How does a small protein grip a surface made of an exposed strand edge, nonpolar side chains and scattered polar groups? It has to pair with the backbone, cover the greasy patches and find partners for any polar atoms it buries, all in a single pose. That is the problem posed by this site on a VOC family protein from Chloroflexota.

The target sequence is: MHTGMLWFDNDPRTTLNVKIQKAMDYYSKKFGRTPDICLVHPSMLDNGKRQVELGNLTIRPYRPVMPGHFWIGVEDQN

The starting design, a minibinder of 91 residues, is: MIKETLTEIEGGPPSKLSLEELKKKAEEEFEKIKKEFPKLEKAEFIPKSKNTYIIRAIYKKGKTIEIINIIFRENTDFEHVIKILKWILSQ

Predicted complex (target, then binder):
């Protein structure tokens, strides 16, 4: 089972990294765990990038995540 | 193969709908969505608590049965939740 938080932030005044950092902070406070993965729509990433790093967080494209939204969670939930 | 996802929505504009209004609107939207997206096998609205609601959707994706649990708060814009569900089904 995959469990995560879907975060909405379409503020045009902040960068993608700022938005993701804000969502990471909220996730950590709410779930008591550090997230390691963020899924975003491909249109939110620079051309040709398949994976981006932000500290220990991996940012990957995933089309089922609607533009302007961020799925934050942990990749391995055995 | 069965794949299940549990997603909690955070952020977005607040809702003004009561639980009764929300249940009625959910039933109306689910009927429309089933017609628009035939792969949707079942959709249900589950009031888990006074403040927390779940939309549970089950649909086929190739050989996989996808189960999506969308958790949202009473103050979450229901139209936004429906847009998220439709987006997933359109992919």
């Amino acid at each position: 089972m995959h469990t995560g938080m879907l975060w909405f932030d379409n503020d045009p005044r902040t960068t993608l990294n700022v938005k993701i950092q804000k969502a990471m902070d909220y996730y950590s406070k709410k779930f008591g765990r550090t997230p390691d993965i963020c899924l975003v729509h491909p249109s939110m990433l620079d051309n040709g990038k398949r994976q981006v790093e932000l500290g220990n967080l991996t940012i990957r494209p995933y089309r089922p995540v609607m533009p302007g939204h961020f799925w934050i969670g942990v990749e391995d939930q055995n | 193969m069965i794949k299940e996802t549990l997603t909690e929505i955070e952020g977005g504009p607040p809702s003004k709908l009561s639980l009764e209004e929300l249940k009625k609107k959910a039933e109306e939207e689910f009927e429309k969505i089933k017609k628009e997206f035939p792969k949707l096998e079942k959709a249900e609205f589950i009031p888990k608590s006074k403040n927390t609601y779940i939309i549970r959707a089950i649909y086929k994706k190739g050989k996989t049965i996808e189960i999506i649990n969308i958790i949202f708060r009473e103050n979450t814009d229901f139209e936004h939740v429906i847009k998220i569900l439709k987006w997933i089904l359109s992919q």

The binder lays its first strand along the target's N-terminal strand and rests its second helix on the neighbouring surface. Every structure and every effect on binding here is a computed judgement from a model of the interface, and none is measured. Each candidate is made from the current lead and compared with it, and replacements always refer to the binder.

Q: What does P14K do to the strength of the complex?

A: It is predicted to strengthen it greatly. Neither proline nor lysine at this loop position keeps steady contact with the target, although binder K83 now leans on target M66. Removing proline's constraint may let the loop settle differently, but the contacts do not explain so large a gain. P14K is carried forward.

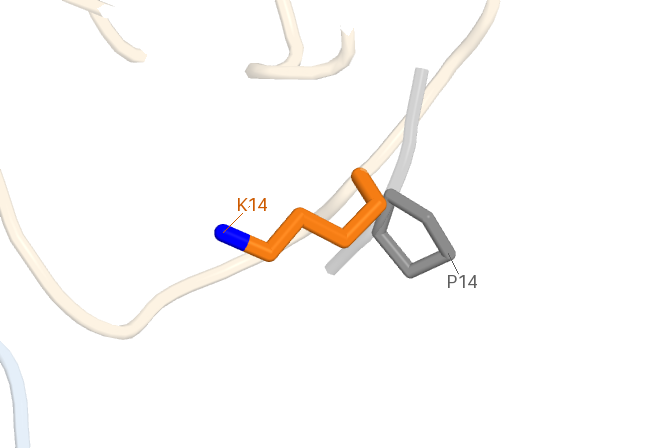
P14K, with the old side chain gray and the new one orange; target residues, blue in these close-ups, are too distant to be drawn here. These views use one predicted model apiece and draw its polar contacts as dashes; the description keeps to bonds found in a majority of the models.

Q: Following G11M, how does the binder compare with the current lead?

A: It is predicted to bind worse. The loop glycine only grazes target W7 and F8, whereas methionine packs against W7 and forms a backbone hydrogen bond with F8. But binder E10 loses those same two interactions, so methionine seems to displace its neighbour's contacts. The lead stands.

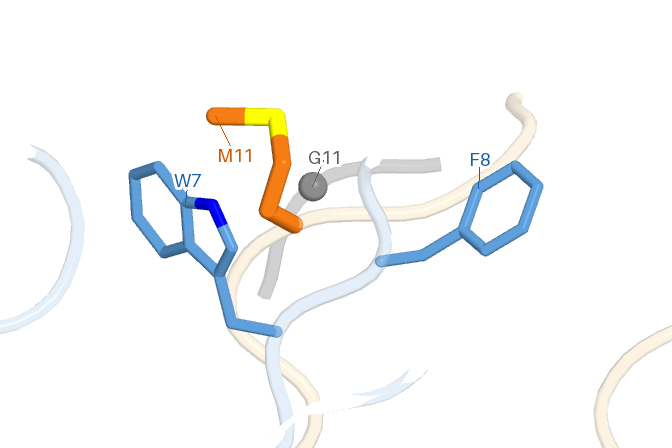
G11M beside target W7 and F8.

Q: Does G12I+W87F make this a better binder?

A: No, the prediction is a worse one. In the loop, I12 packs on target F8, which glycine hardly reached. On the second helix, F87 keeps tryptophan's contacts with target H41, P64, M66 and P67 and adds V65, but it has no ring NH and loses the hydrogen bond to the backbone of target R63. That loss is a plausible cause, though the two replacements cannot be separated. Neither is kept.

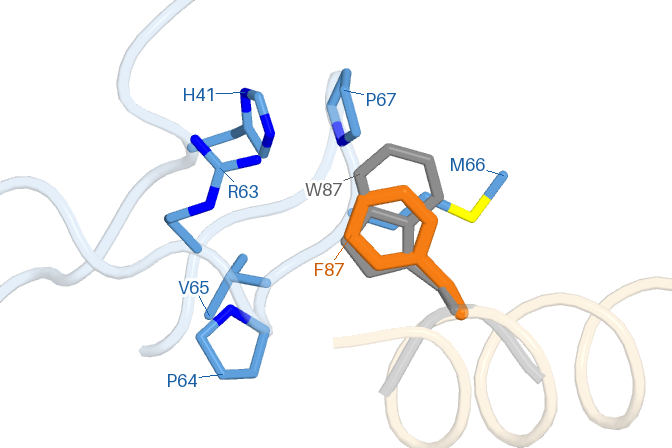
W87F among target H41, R63, P64, V65, M66 and P67.

Q: Is binding enhanced by H80A?

A: No, predicted binding is sharply diminished. From the second helix, histidine packs against target F8 and H69 and hydrogen-bonds to H69. Alanine has no lasting contact at all, presumably because a methyl group offers neither the reach nor the polar atoms. H80 stays.

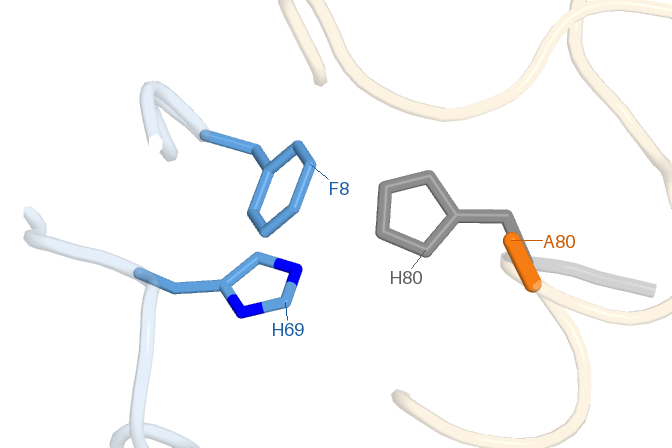
H80A with target F8 and H69.

Q: Is I84V+Q91M affinity-enhancing, affinity-reducing or affinity-neutral?

A: It is predicted to be strongly affinity-reducing. In the lead, helical I84 sits against target L6 and H69, and terminal Q91 against target R63 and P64. Valine is a carbon shorter, and methionine gives up a polar amide. The model cannot place this candidate with confidence, so we can neither read its contacts nor assign blame. Both replacements are dropped.

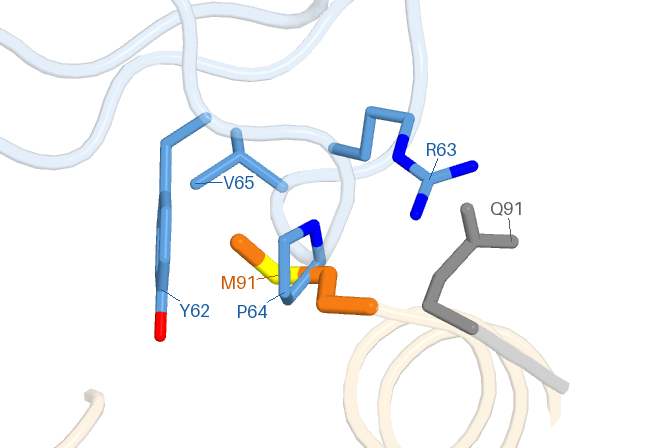
Q91M, laid onto the earlier design's pose, with target Y62, R63, P64 and V65.

Q: What does H80Q do to the strength of the complex?

A: It weakens it greatly in the prediction. Glutamine preserves the hydrogen bond to target H69 but loses the packing against target F8 and H69. Taken with alanine, this suggests that the hydrogen bond alone is insufficient and that histidine's flat ring matters. The lead is unchanged.

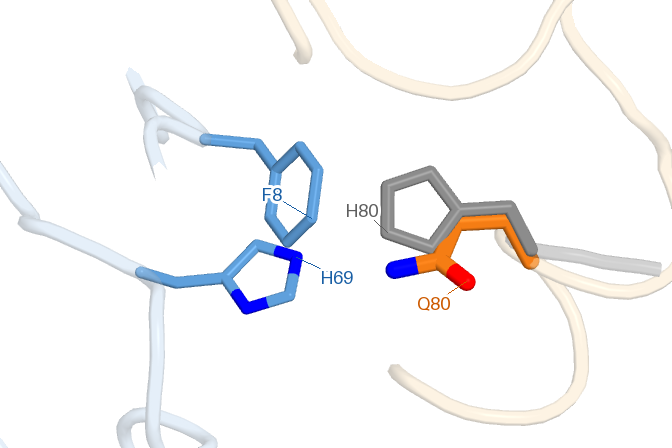
H80Q with target F8 and H69.

Q: How does E10M compare with the current lead?

A: It is expected to bind worse. Methionine, on the first strand, retains glutamate's packing against target M5, W7, Y26 and K30 and its backbone bonds to target L6 and F8. What disappears is the hydrogen bond to Y26 and the salt bridge with K30. With so much else preserved, the carboxylate is the likely difference, and E10 remains.

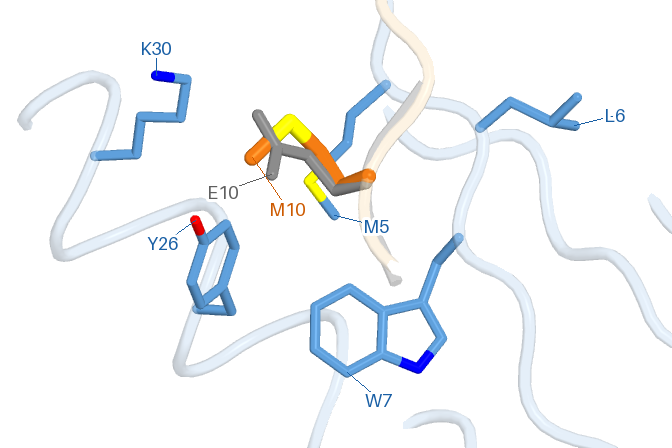
E10M among target M5, L6, W7, Y26 and K30.

Q: Does E10L make a better binder?

A: No, a worse one by the model's estimate. Leucine also forfeits the polar links to target Y26 and K30, and further loses the packing on target W7 and the backbone bond to target F8. A branched hydrocarbon appears to be a poor substitute for glutamate here, and it is not kept.

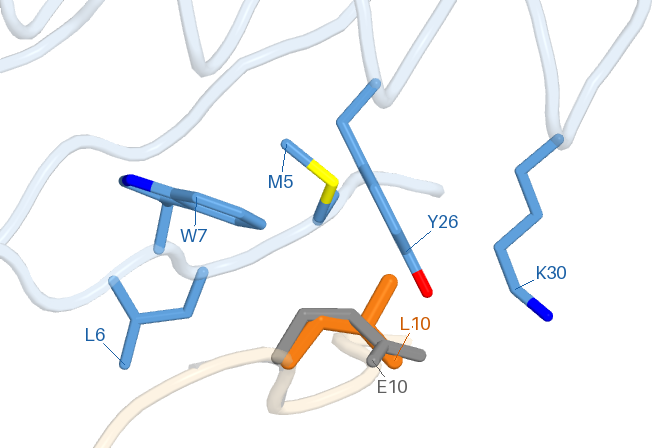
E10L among target M5, L6, W7, Y26 and K30.

Q: Does L6Y+H80A enhance binding?

A: No, computed binding is greatly diminished. On the first strand, tyrosine does what leucine did, packing on target T3 and pairing through its backbone with target H2 and G4. A80 again loses histidine's contacts, and binder E4 lets go of target M1 and H2. H80A alone already brings a large predicted loss, so we learn only that tyrosine does not rescue it. The pair is discarded.

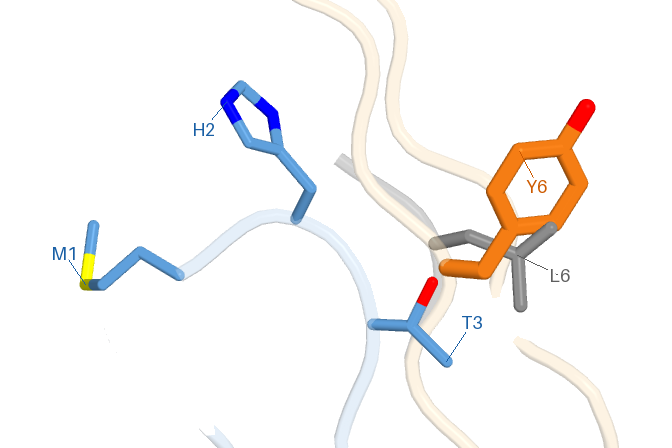
L6Y beside target M1, H2 and T3.

Q: How would you categorise E4Y: affinity-enhancing, affinity-reducing or affinity-neutral?

A: Affinity-reducing, according to the prediction. Near the start of the first strand, glutamate and tyrosine both pack on target M1 and make a backbone bond with target H2. The ring gains no new partner and a negative charge is removed, but the contacts themselves offer no explanation. E4 stays.

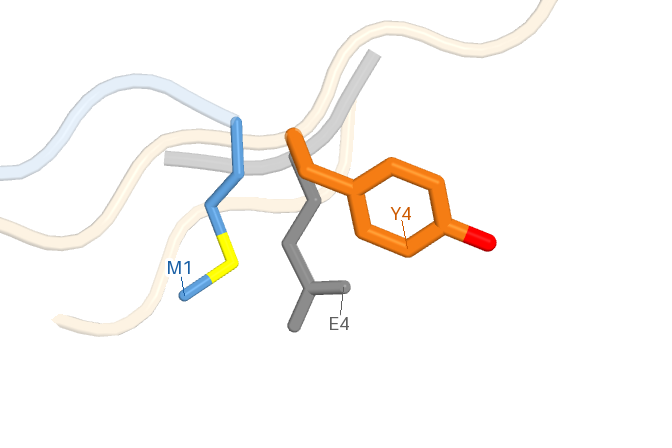
E4Y beside target M1.

Q: What does I84Q do to the strength of the complex?

A: It is predicted to weaken it severely. Glutamine touches target L6 and H69 just as isoleucine does, and even adds a hydrogen bond to H69. Yet burying an amide against a leucine means stripping away its water, and one new bond probably cannot repay that cost. Isoleucine is retained.

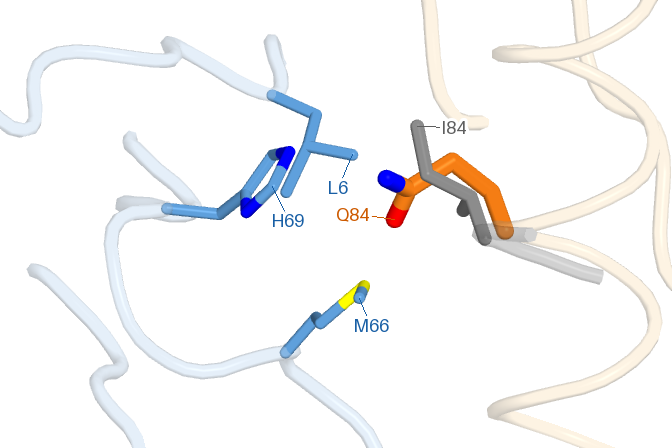
I84Q with target L6, M66 and H69.

Q: Following K3I+E8F, how does the binder compare with the current lead?

A: It is predicted to bind better. Both positions lie on the first strand. Binder K3 only skims target H2 and Y62, and I3 skims H2 alone. At position 8, phenylalanine gives up glutamate's salt bridge with target K30, keeps the backbone bonds to target G4 and L6, and packs against target T3 and F31. Aromatic packing is an appealing explanation, but neither replacement is tested alone. Both join the lead.

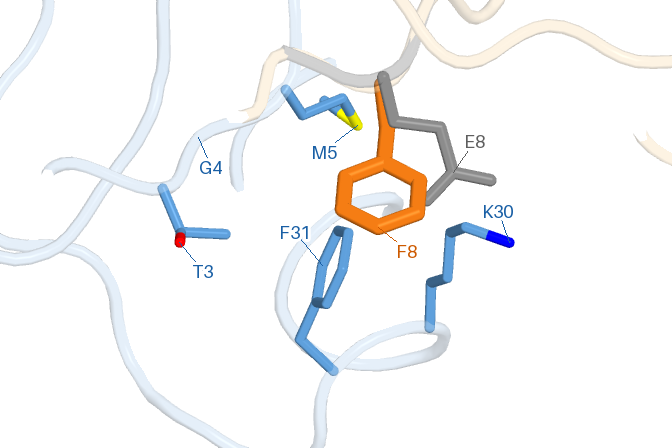
E8F among target T3, G4, M5, K30 and F31.

Q: Does Q91E make this a better binder?

A: No, it is no different in predicted binding. Both residues pack against target R63 and P64, and glutamine's hydrogen bond to R63 becomes a salt bridge. At the end of a chain, where water can compete, a charge pair may be worth little more than the bond it replaces. The lead keeps Q91.

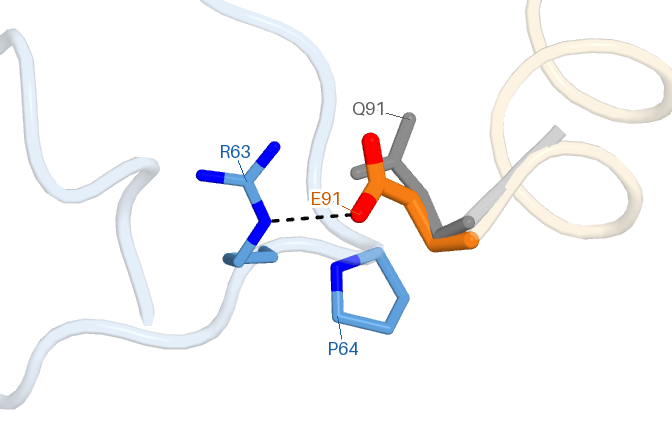
Q91E beside target R63 and P64.

Q: Is binding enhanced by G11N?

A: Yes, it is enhanced in the model. Where glycine made only glancing contact, asparagine packs on target W7 and hydrogen-bonds to the backbone of target F8. Binder H80 loses its packing on target H69, though it keeps the hydrogen bond. Unlike methionine in the earlier lead, this short polar residue leaves binder E10's contacts intact, which may be why it helps. G11N is carried forward.

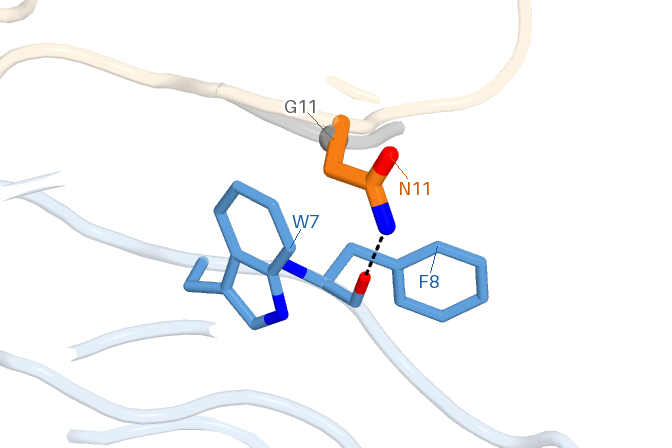
G11N beside target W7 and F8.

Q: Is H80G+I88G affinity-enhancing, affinity-reducing or affinity-neutral?

A: Strongly affinity-reducing, as predicted, with no reliable bound arrangement to inspect. The candidate removes H80, which meets target F8 and H69, and I88, which just brushes target P64. Two glycines may also loosen the second helix. The result fits the other replacements at position 80 but does not isolate either change, and the lead stands.

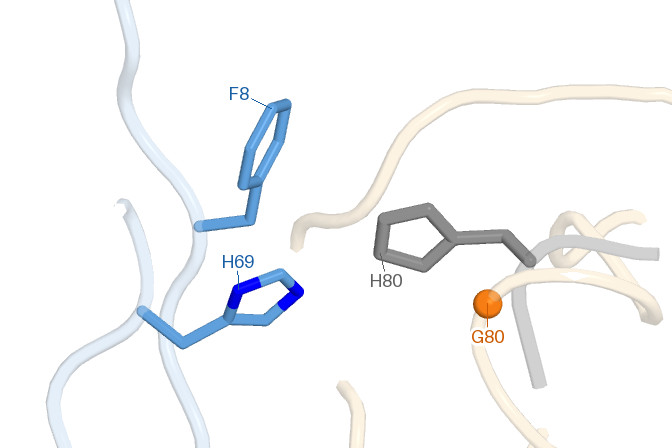
H80G with target F8 and H69.

Q: What does I84A do to the strength of the complex?

A: The model has it weakened greatly. Isoleucine packs against target L6, while alanine scarcely reaches target L6 or M66. Binder I9, H80 and K83 pick up contacts, apparently without making up the difference. Together with glutamine, this suggests that position 84 needs both bulk and nonpolar character. I84 stays.

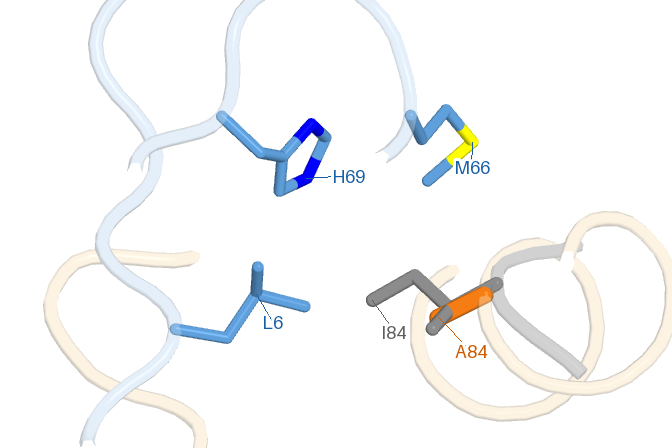
I84A with target L6, M66 and H69.

Q: How does E10V compare with the current lead?

A: It is predicted to bind far worse. Valine loses glutamate's whole network, including the links to target Y26 and K30, and merely grazes target L6. The strand pairing shifts too: binder E4 releases target H2, while binder T5 and T7 form backbone bonds with target H2 and G4. The strand seems to slip out of register, suggesting that glutamate helps to locate it. The replacement is rejected.

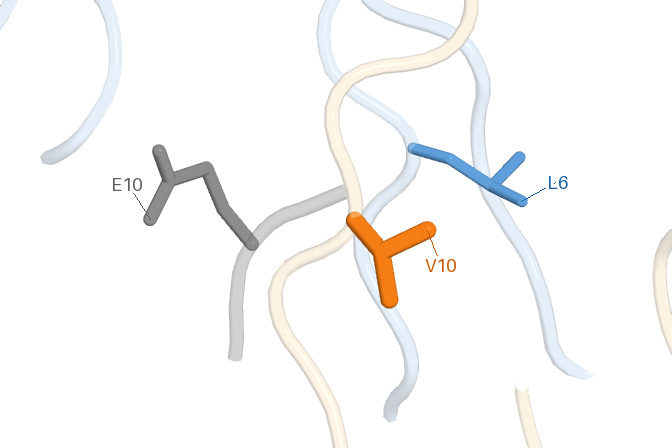
E10V near target L6, with the old binder laid onto the new pose.

The best design overall carries K3I+E8F+G11N+P14K. It is predicted to bind far better than the starting design, and its interface is modelled with confidence.

Its sequence is: MIIETLTFIENGPKSKLSLEELKKKAEEEFEKIKKEFPKLEKAEFIPKSKNTYIIRAIYKKGKTIEIINIIFRENTDFEHVIKILKWILSQ

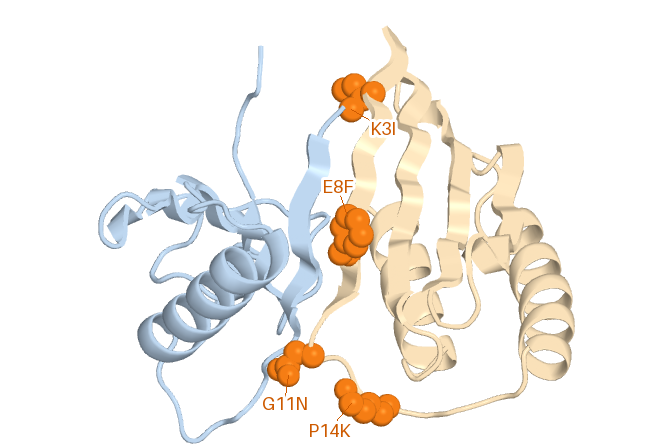
The whole final complex, with the target pale blue, the binder pale orange and the side chains that differ from the start as orange spheres.

So what does this target want? The predictions favor a strand that pairs in register with target H2, G4, L6 and F8 through binder positions 4, 6, 8 and 10. They favor glutamate at 10, reaching target Y26 and K30, and at 11 a short polar residue, asparagine, that adds a bond without displacing its neighbour. Phenylalanine at 8, against target T3 and F31, is favored in company with isoleucine at 3. Lysine at 14 and glutamate at 4 are also preferred, for reasons the contacts leave open.

On the helix, the predictions favor histidine at 80, offering a ring to target F8 and a hydrogen bond to target H69, and a bulky hydrocarbon, isoleucine, at 84 against target L6. Tryptophan at 87 covers the target's loop around P64 and bonds to its backbone, though the evidence for it comes from a paired replacement. Position 91 accepts glutamine or glutamate. The predictions argue against nonpolar residues at 10, methionine at 11, losing the ring at 80, and a small or polar residue at 84.